Minibinder variants against a histidine kinase

The starting design was a helical minibinder of 73 residues, modelled against the strands and a neighbouring helix of a histidine kinase.

Target sequence: MSVEDHATLHPLSLGDDTTLGQYRVDLATDTWWWSAETYRLHGFEPGDVVPTTSLVLAHKHPDDRDRVRDVLERARRDGAPFSSLHRIMDARGRERVLVLVGQGRRDRATGQVVELLGYFVDVTRPVRTQAGLQAQRDIAAAADSRRPIEQAKGVVAAAFGVAPEQAFAVLKRVSNDRNVRLRDLARQVVEEGTRPDADRVDRVAALLS

Starting binder: MPYSEEFVRELMREIVRELGAEFVVRNPEMQVNIINAIADYYAPLTPEERRRVEELAREALEEAKEEYERRRR

Structure prediction before any mutation:
């Protein structure tokens, strides 16, 4: 890592949110040093715990833990740059999504990997923003699917002189009997039932027979 | 884990922003590792899905690197 690593760590967390933390690991002693920000990313203040590899892995989401363990074990052996994107559970039980980046440092005299060093980057916010956008699209798509069904209920109710509940039951029965999507049947019913001619009731009846 | 193509791009952009574009540009091995880390996050993926996620992440990375280089001129 260059001397200017701190200069490239300009995340604007102006709202008191910590997004970037530093770490080093002495491989001979399995002793971690954490910046204050790294403690806070894990839900601690400096001095609350003594960070160890076991503590770090215990905070990983259970489904991500083995993958992170493997990344760190490979890094211990070869010192090559590494990254992992994974979930953690902080000390307060809240889920965060972190990027772990780092590399090994070799002792010039022995050539052995003696230290890992790098950063944790909190990317929880963009992950949540994208999840929210996808959920909104799914809600809108479901609402779009419901509109033809509500219209078809009205058409069938008017055509057969029945209550909307009975009209819906007819639509469901025909959809099930013909193995067609209820929305697709409803769209056909609406199309036939809103065409302006005298035969519309007969066509809707034929469609549902 | 489900993914969207726009989300993969946005995730890479945010990672580059947080780490700093200069730091990322100076570390080509890190660039490859971050792309793989994003793909691993969404695992399991079919081989085709993995190639697509890697392409999207790489495209976003290259866009961020180009933007950084433009600003330095």
């Amino acid at each position: 890592m260059s001397v200017e690593d701190h200069a490239t760590l300009h995340p604007l967390s102006l709202g008191d949110d910590t997004t970037l933390g530093q770490y080093r690991v002495d491989l001979a002693t399995d002793t971690w040093w954490w910046s204050a920000e790294t403690y806070r990313l894990h839900g601690f203040e400096p001095g609350d715990v003594v960070p160890t590899t076991s503590l770090v892995l215990a905070h990983k989401h259970p489904d991500d833990r083995d993958r992170v363990r493997d990344v760190l074990e490979r890094a211990r052996r070869d010192g090559a740059p590494f990254s992992s994107l994974h979930r953690i559970m902080d000390a307060r039980g809240r889920e965060r999504v972190l990027v772990l980046v780092g590399q090994g440092r070799r002792d010039r005299a022995t050539g052995q990997v003696v230290e890992l060093l790098g950063y944790f980057v909190d990317v929880t916010r963009p992950v949540r923003t994208q999840a929210g956008l996808q959920a909104q699209r799914d809600i809108a798509a479901a609402a779009d699917s419901r509109r033809p069904i509500e219209q078809a209920k009205g058409v069938v109710a008017a055509a057969f002189g029945v209550a909307p509940e009975q009209a819906f039951a007819v639509l469901k029965r025909v959809s099930n009997d013909r193995n067609v999507r209820l929305r697709d049947l409803a769209r056909q019913v609406v199309e036939e039932g809103t065409r302006p001619d005298a035969d519309r009731v007969d066509r809707v009846a034929a469609l549902l027979s | 884990m489900p993914y969207s193509e726009e989300f993969v791009r946005e995730l890479m952009r945010e990672i580059v922003r947080e780490l700093g574009a200069e730091f990322v540009v100076r570390n080509p091995e890190m660039q490859v590792n971050i792309i793989n880390a994003i793909a691993d996050y969404y695992a399991p993926l079919t081989p085709e899905e993995r190639r697509r996620v890697e392409e999207l992440a790489r495209e976003a990375l290259e866009e961020a690197k180009e933007e950084y280089e433009r600003r330095r001129r």

All structures and outcomes here came from computation, and none was measured at the bench.

On binder helix 1, F7, L11 and E14 lay along the target stretch from V123 to Q130, while I15, E18 and L19 covered target V99, V101 and V121. Binder F23, on helix 2, met target M1 and Y119. Helix 3 followed target P81 to L85, using E29, N33, A37 and Y41.

Round 1. Bearing the N33Q mutation, the binder was predicted to bind with about the same strength. On helix 3, N33 had packed against target F82 and hydrogen-bonded to the backbone of target P81. The longer glutamine lost the bond but kept the packing. New contacts from binder L19 and M30 may have compensated. The starting design was retained.

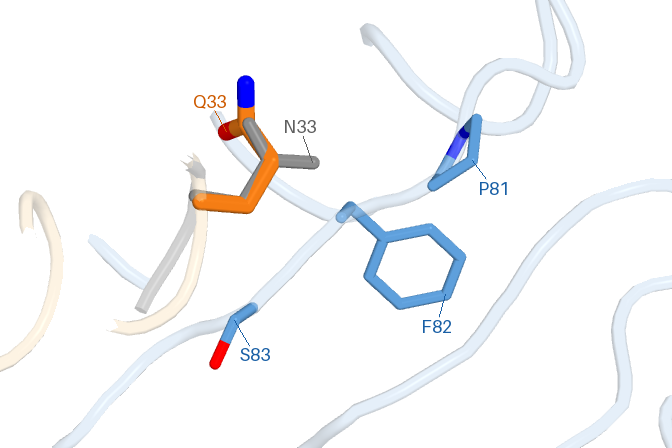
N33Q near target P81, F82 and S83, with the old side chain in gray, the new one in orange and target residues in blue. In every panel, a dashed line is a polar contact in that particular model; a bond that most other predictions lack is treated as absent in the text.

Round 2. Basically, Y41L pushed predicted binding downward. The helix 3 tyrosine had rested on target L85 and V97, and with leucine the binder could not be placed reliably. A smaller aliphatic side chain perhaps could not span this patch as the ring had.

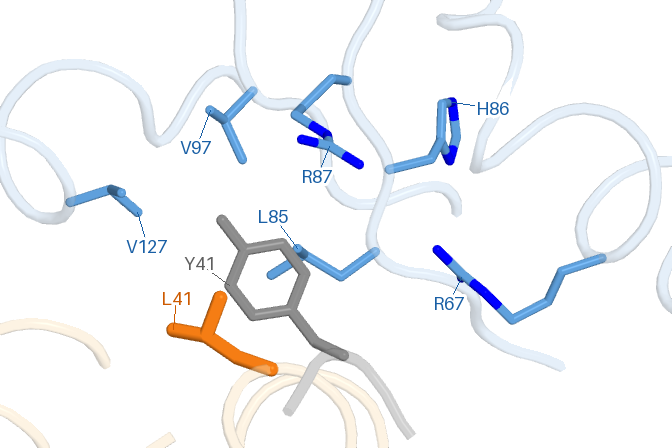
Y41L near target L85, H86, R87 and V97.

Round 3. Comment on N33M: it seemed to hurt predicted binding. Methionine removed the amide that had bonded to target P81, and no dependable pose emerged. Since glutamine had lost that bond harmlessly, a preference for a polar side chain was a likelier explanation than the bond alone.

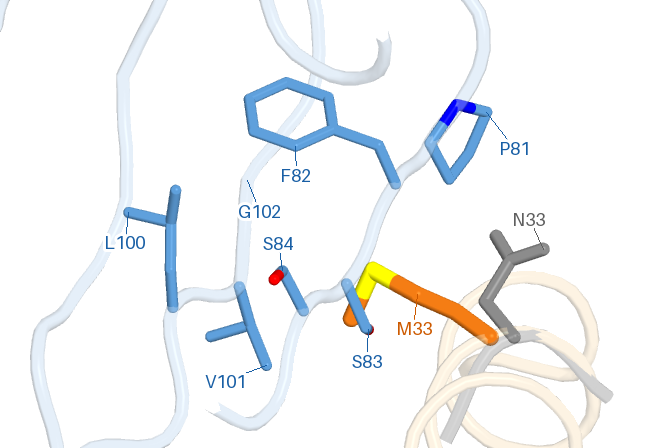
N33M laid onto the earlier design's pose, near target P81, F82 and S83.

Round 4. The binder bearing E18K far outperformed the starting design in the predictions. On helix 1, glutamate had hydrogen-bonded to target T19 and packed against T19 and V121. In a shifted pose, lysine kept V121, reached target D17 and bonded to the backbone of target D122. A positive charge plausibly suited these acidic surroundings better than a negative one. E18K was carried forward.

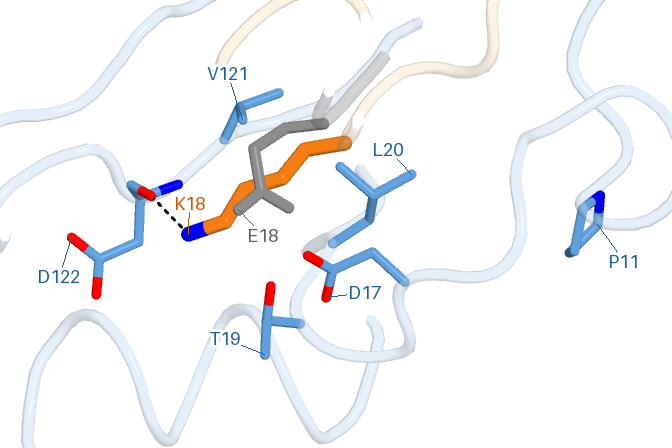
E18K near target D17, T19, V121 and D122.

Round 5. With E29D added, the binder's modelled affinity was essentially unchanged. Both acidic side chains leaned on target P81 from helix 3, so the extra length of glutamate appeared unnecessary. The mutation was not kept.

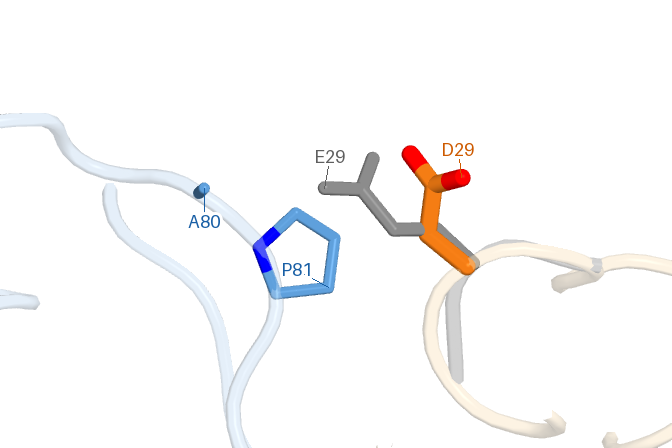
E29D beside target A80 and P81.

Round 6. K18F drove predicted binding sharply downward. Phenylalanine touched target T19 and V121 but gave up the D17 contact and the D122 backbone bond. The pose moved, with binder F23 gaining target H6 and binder I34 losing target V101. All three residues tried at position 18 reached V121, which suggested that lysine's advantage lay in its charged, hydrogen-bonding tip.

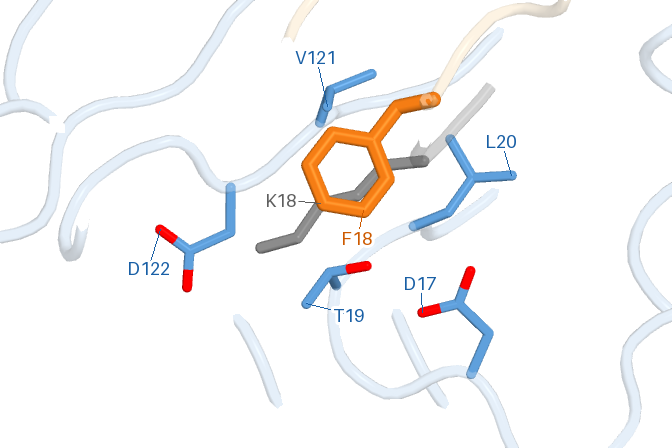
K18F near target D17, T19, V121 and D122.

Round 7. The note on F23E was that it seemed to hurt computed binding badly. The helix 2 ring had sat against target L9 and Y119, whereas glutamate only grazed Y119. Binder I34 also lost target V101. A carboxylate was probably a poor substitute for a ring against these largely nonpolar side chains.

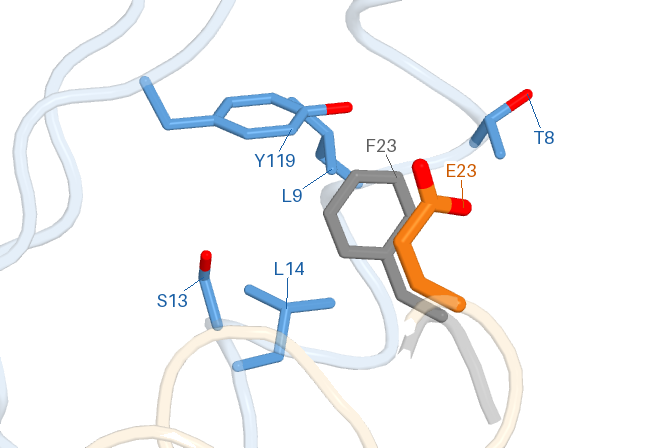
F23E near target L9, L14 and Y119.

Round 8. The binder bearing E14L was predicted to underperform the best design so far. On helix 1, glutamate had touched target P126 and lain near the like charge of target D17. Leucine removed that pairing and contacted target V123 as well as P126, but binder K18 lost its bond to target D122. That loss may have outweighed the local gains.

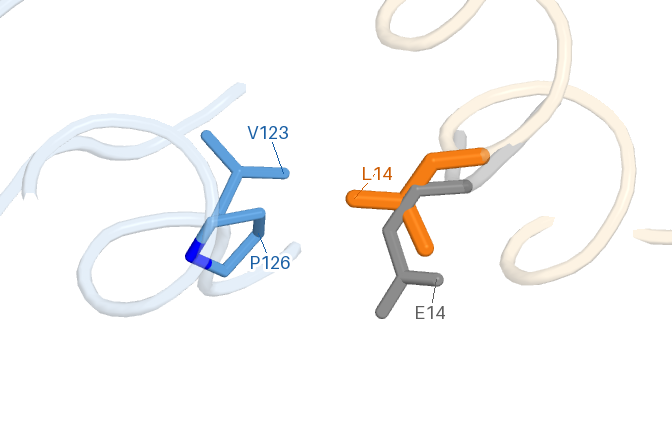
E14L beside target V123 and P126.

Round 9. Bearing F7E, the binder was expected to bind the target more strongly. The helix 1 phenylalanine had by now been packing only on target Q130, and glutamate reached both V127 and Q130. Binder L11 and I38 also gained target L85, and binder Y41 gained target R87. The benefit may have come from a closer fit across the interface as much as from the glutamate itself. F7E was carried forward alongside E18K.

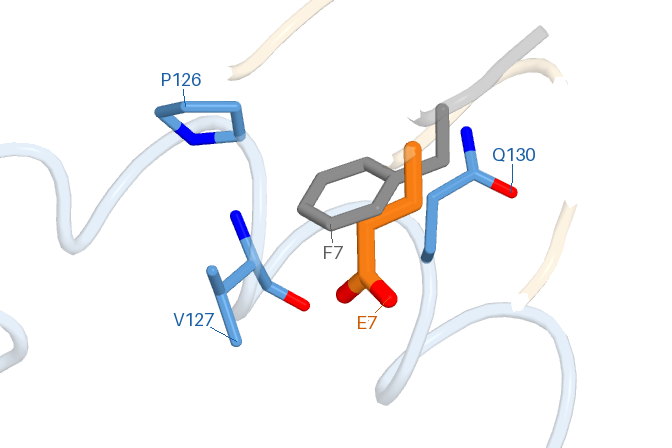
F7E near target P126, V127 and Q130.

Round 10. I15W sent modelled binding steeply downward. The helix 1 isoleucine had packed against target V99, and the tryptophan variant had no trustworthy placement. The bulky indole was probably too large for the space over the target strand.

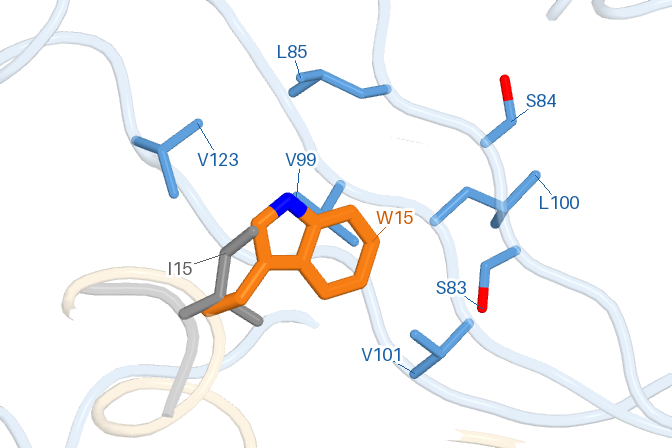
I15W laid onto the earlier design's pose, near target L85, V99, V101 and V123.

Round 11. Comment on Y41M: it seemed to weaken predicted binding greatly. Tyrosine had spanned target L85, H86, R87 and V97, of which methionine kept only L85. The pose shifted, and binder L11 and I38 both came away from L85. Together with Y41L, this suggested that the site needed a broad ring, although the role of the hydroxyl remained untested.

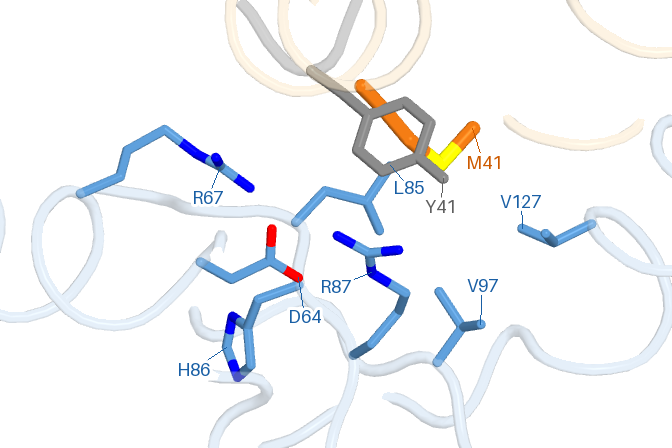
Y41M near target L85, H86, R87 and V97.

Round 12. In the predictions, the binder bearing E10A performed much like the best design so far. Either side chain merely brushed target P126 from helix 1, consistent with a peripheral position. Binder L11 lost target L85 without evident cost. E10 was retained.

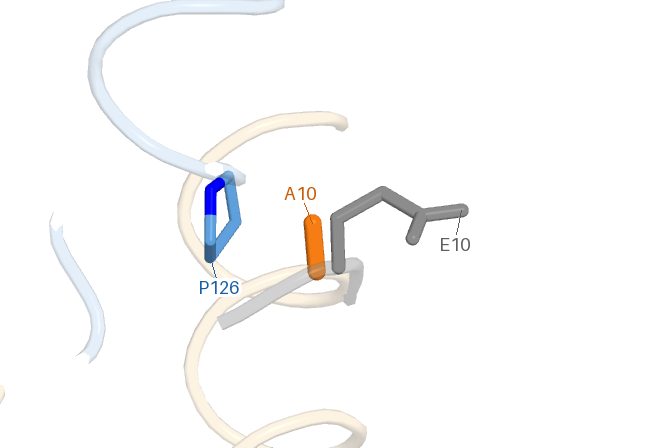
E10A beside target P126.

Round 13. Carrying L19Y, the binder was predicted to bind less strongly. Leucine on helix 1 had covered target V101 and V121. Tyrosine kept both, added target L20, V99 and Y119, and hydrogen-bonded to the backbones of the last two. These richer contacts did not explain the decline.

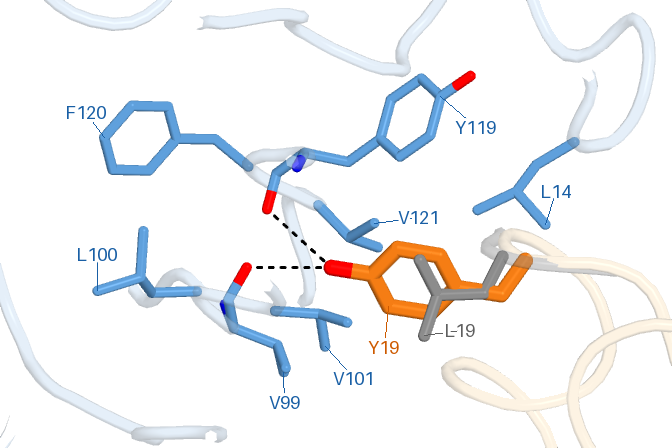
L19Y among target V99, V101, Y119 and V121.

Round 14. Basically, I34K pushed computed binding a long way down. The helix 3 isoleucine had only skimmed target S83, yet lysine left the binder without a reliable pose. So light a contact could hardly account for this. Lysine may have buried a charge or disturbed the packing of the binder's own helices.

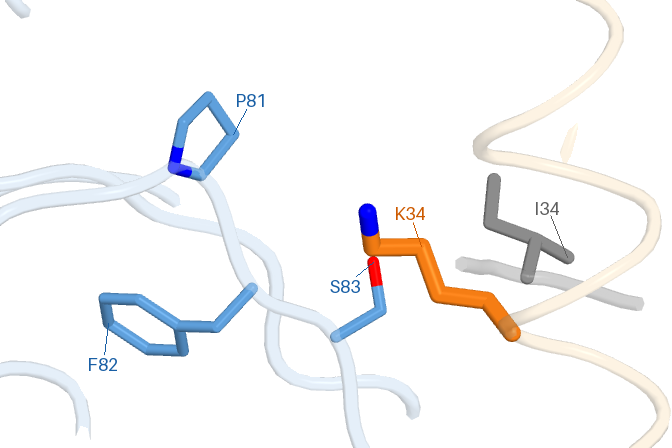
I34K laid onto the earlier design's pose, near target P81, F82 and S83.

Round 15. The note on L19I was that it seemed to hurt predicted binding. Where leucine had packed against target V101 and V121, isoleucine made only glancing contact with them and with target L14. Branching closer to the backbone probably made for a poorer fit, despite the similar size and hydrophobicity.

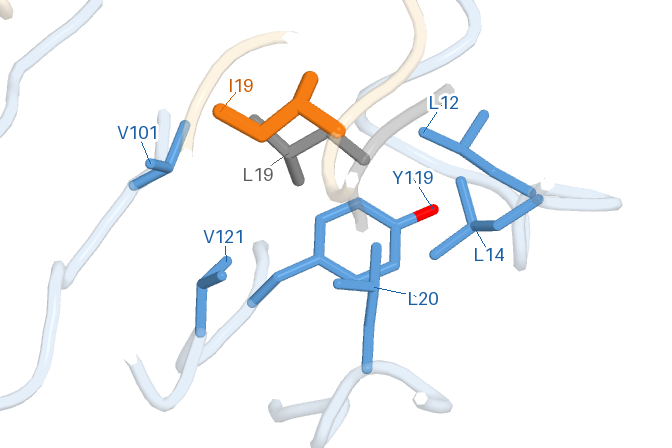
L19I near target L14, V101 and V121.

The best design overall carried F7E and E18K. It ranked far above the start, and its interface was predicted with confidence.

Final binder: MPYSEEEVRELMREIVRKLGAEFVVRNPEMQVNIINAIADYYAPLTPEERRRVEELAREALEEAKEEYERRRR

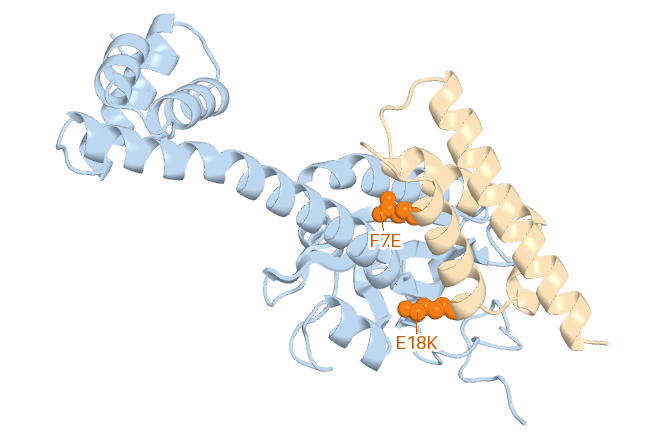
The final complex, with the target in pale blue, the binder in pale orange and the F7E and E18K side chains as orange spheres.

Against this target, the predictions favored nonpolar packing over the strands, bordered by well-placed polar groups. The largest gain came from lysine at binder position 18, near target D17 and D122, and glutamate was preferred to phenylalanine at position 7, beside target V127 and Q130. The packing appeared to rest on binder I15 against target V99, binder L19 against target V101 and V121, and two binder rings: F23 on target Y119, and Y41 across target L85 to R87 and V97. Binder position 33 accepted either amide but fared worse with methionine, while positions 10 and 29 tolerated the shorter side chains tried.

The predictions argued against replacing either of those rings with the nonaromatic residues tried, enlarging I15, changing the size or branching of L19, or putting lysine at position 34. They also disfavored leucine at position 14 and phenylalanine at position 18, where the charged E14 and K18 served better than the added hydrophobic surface.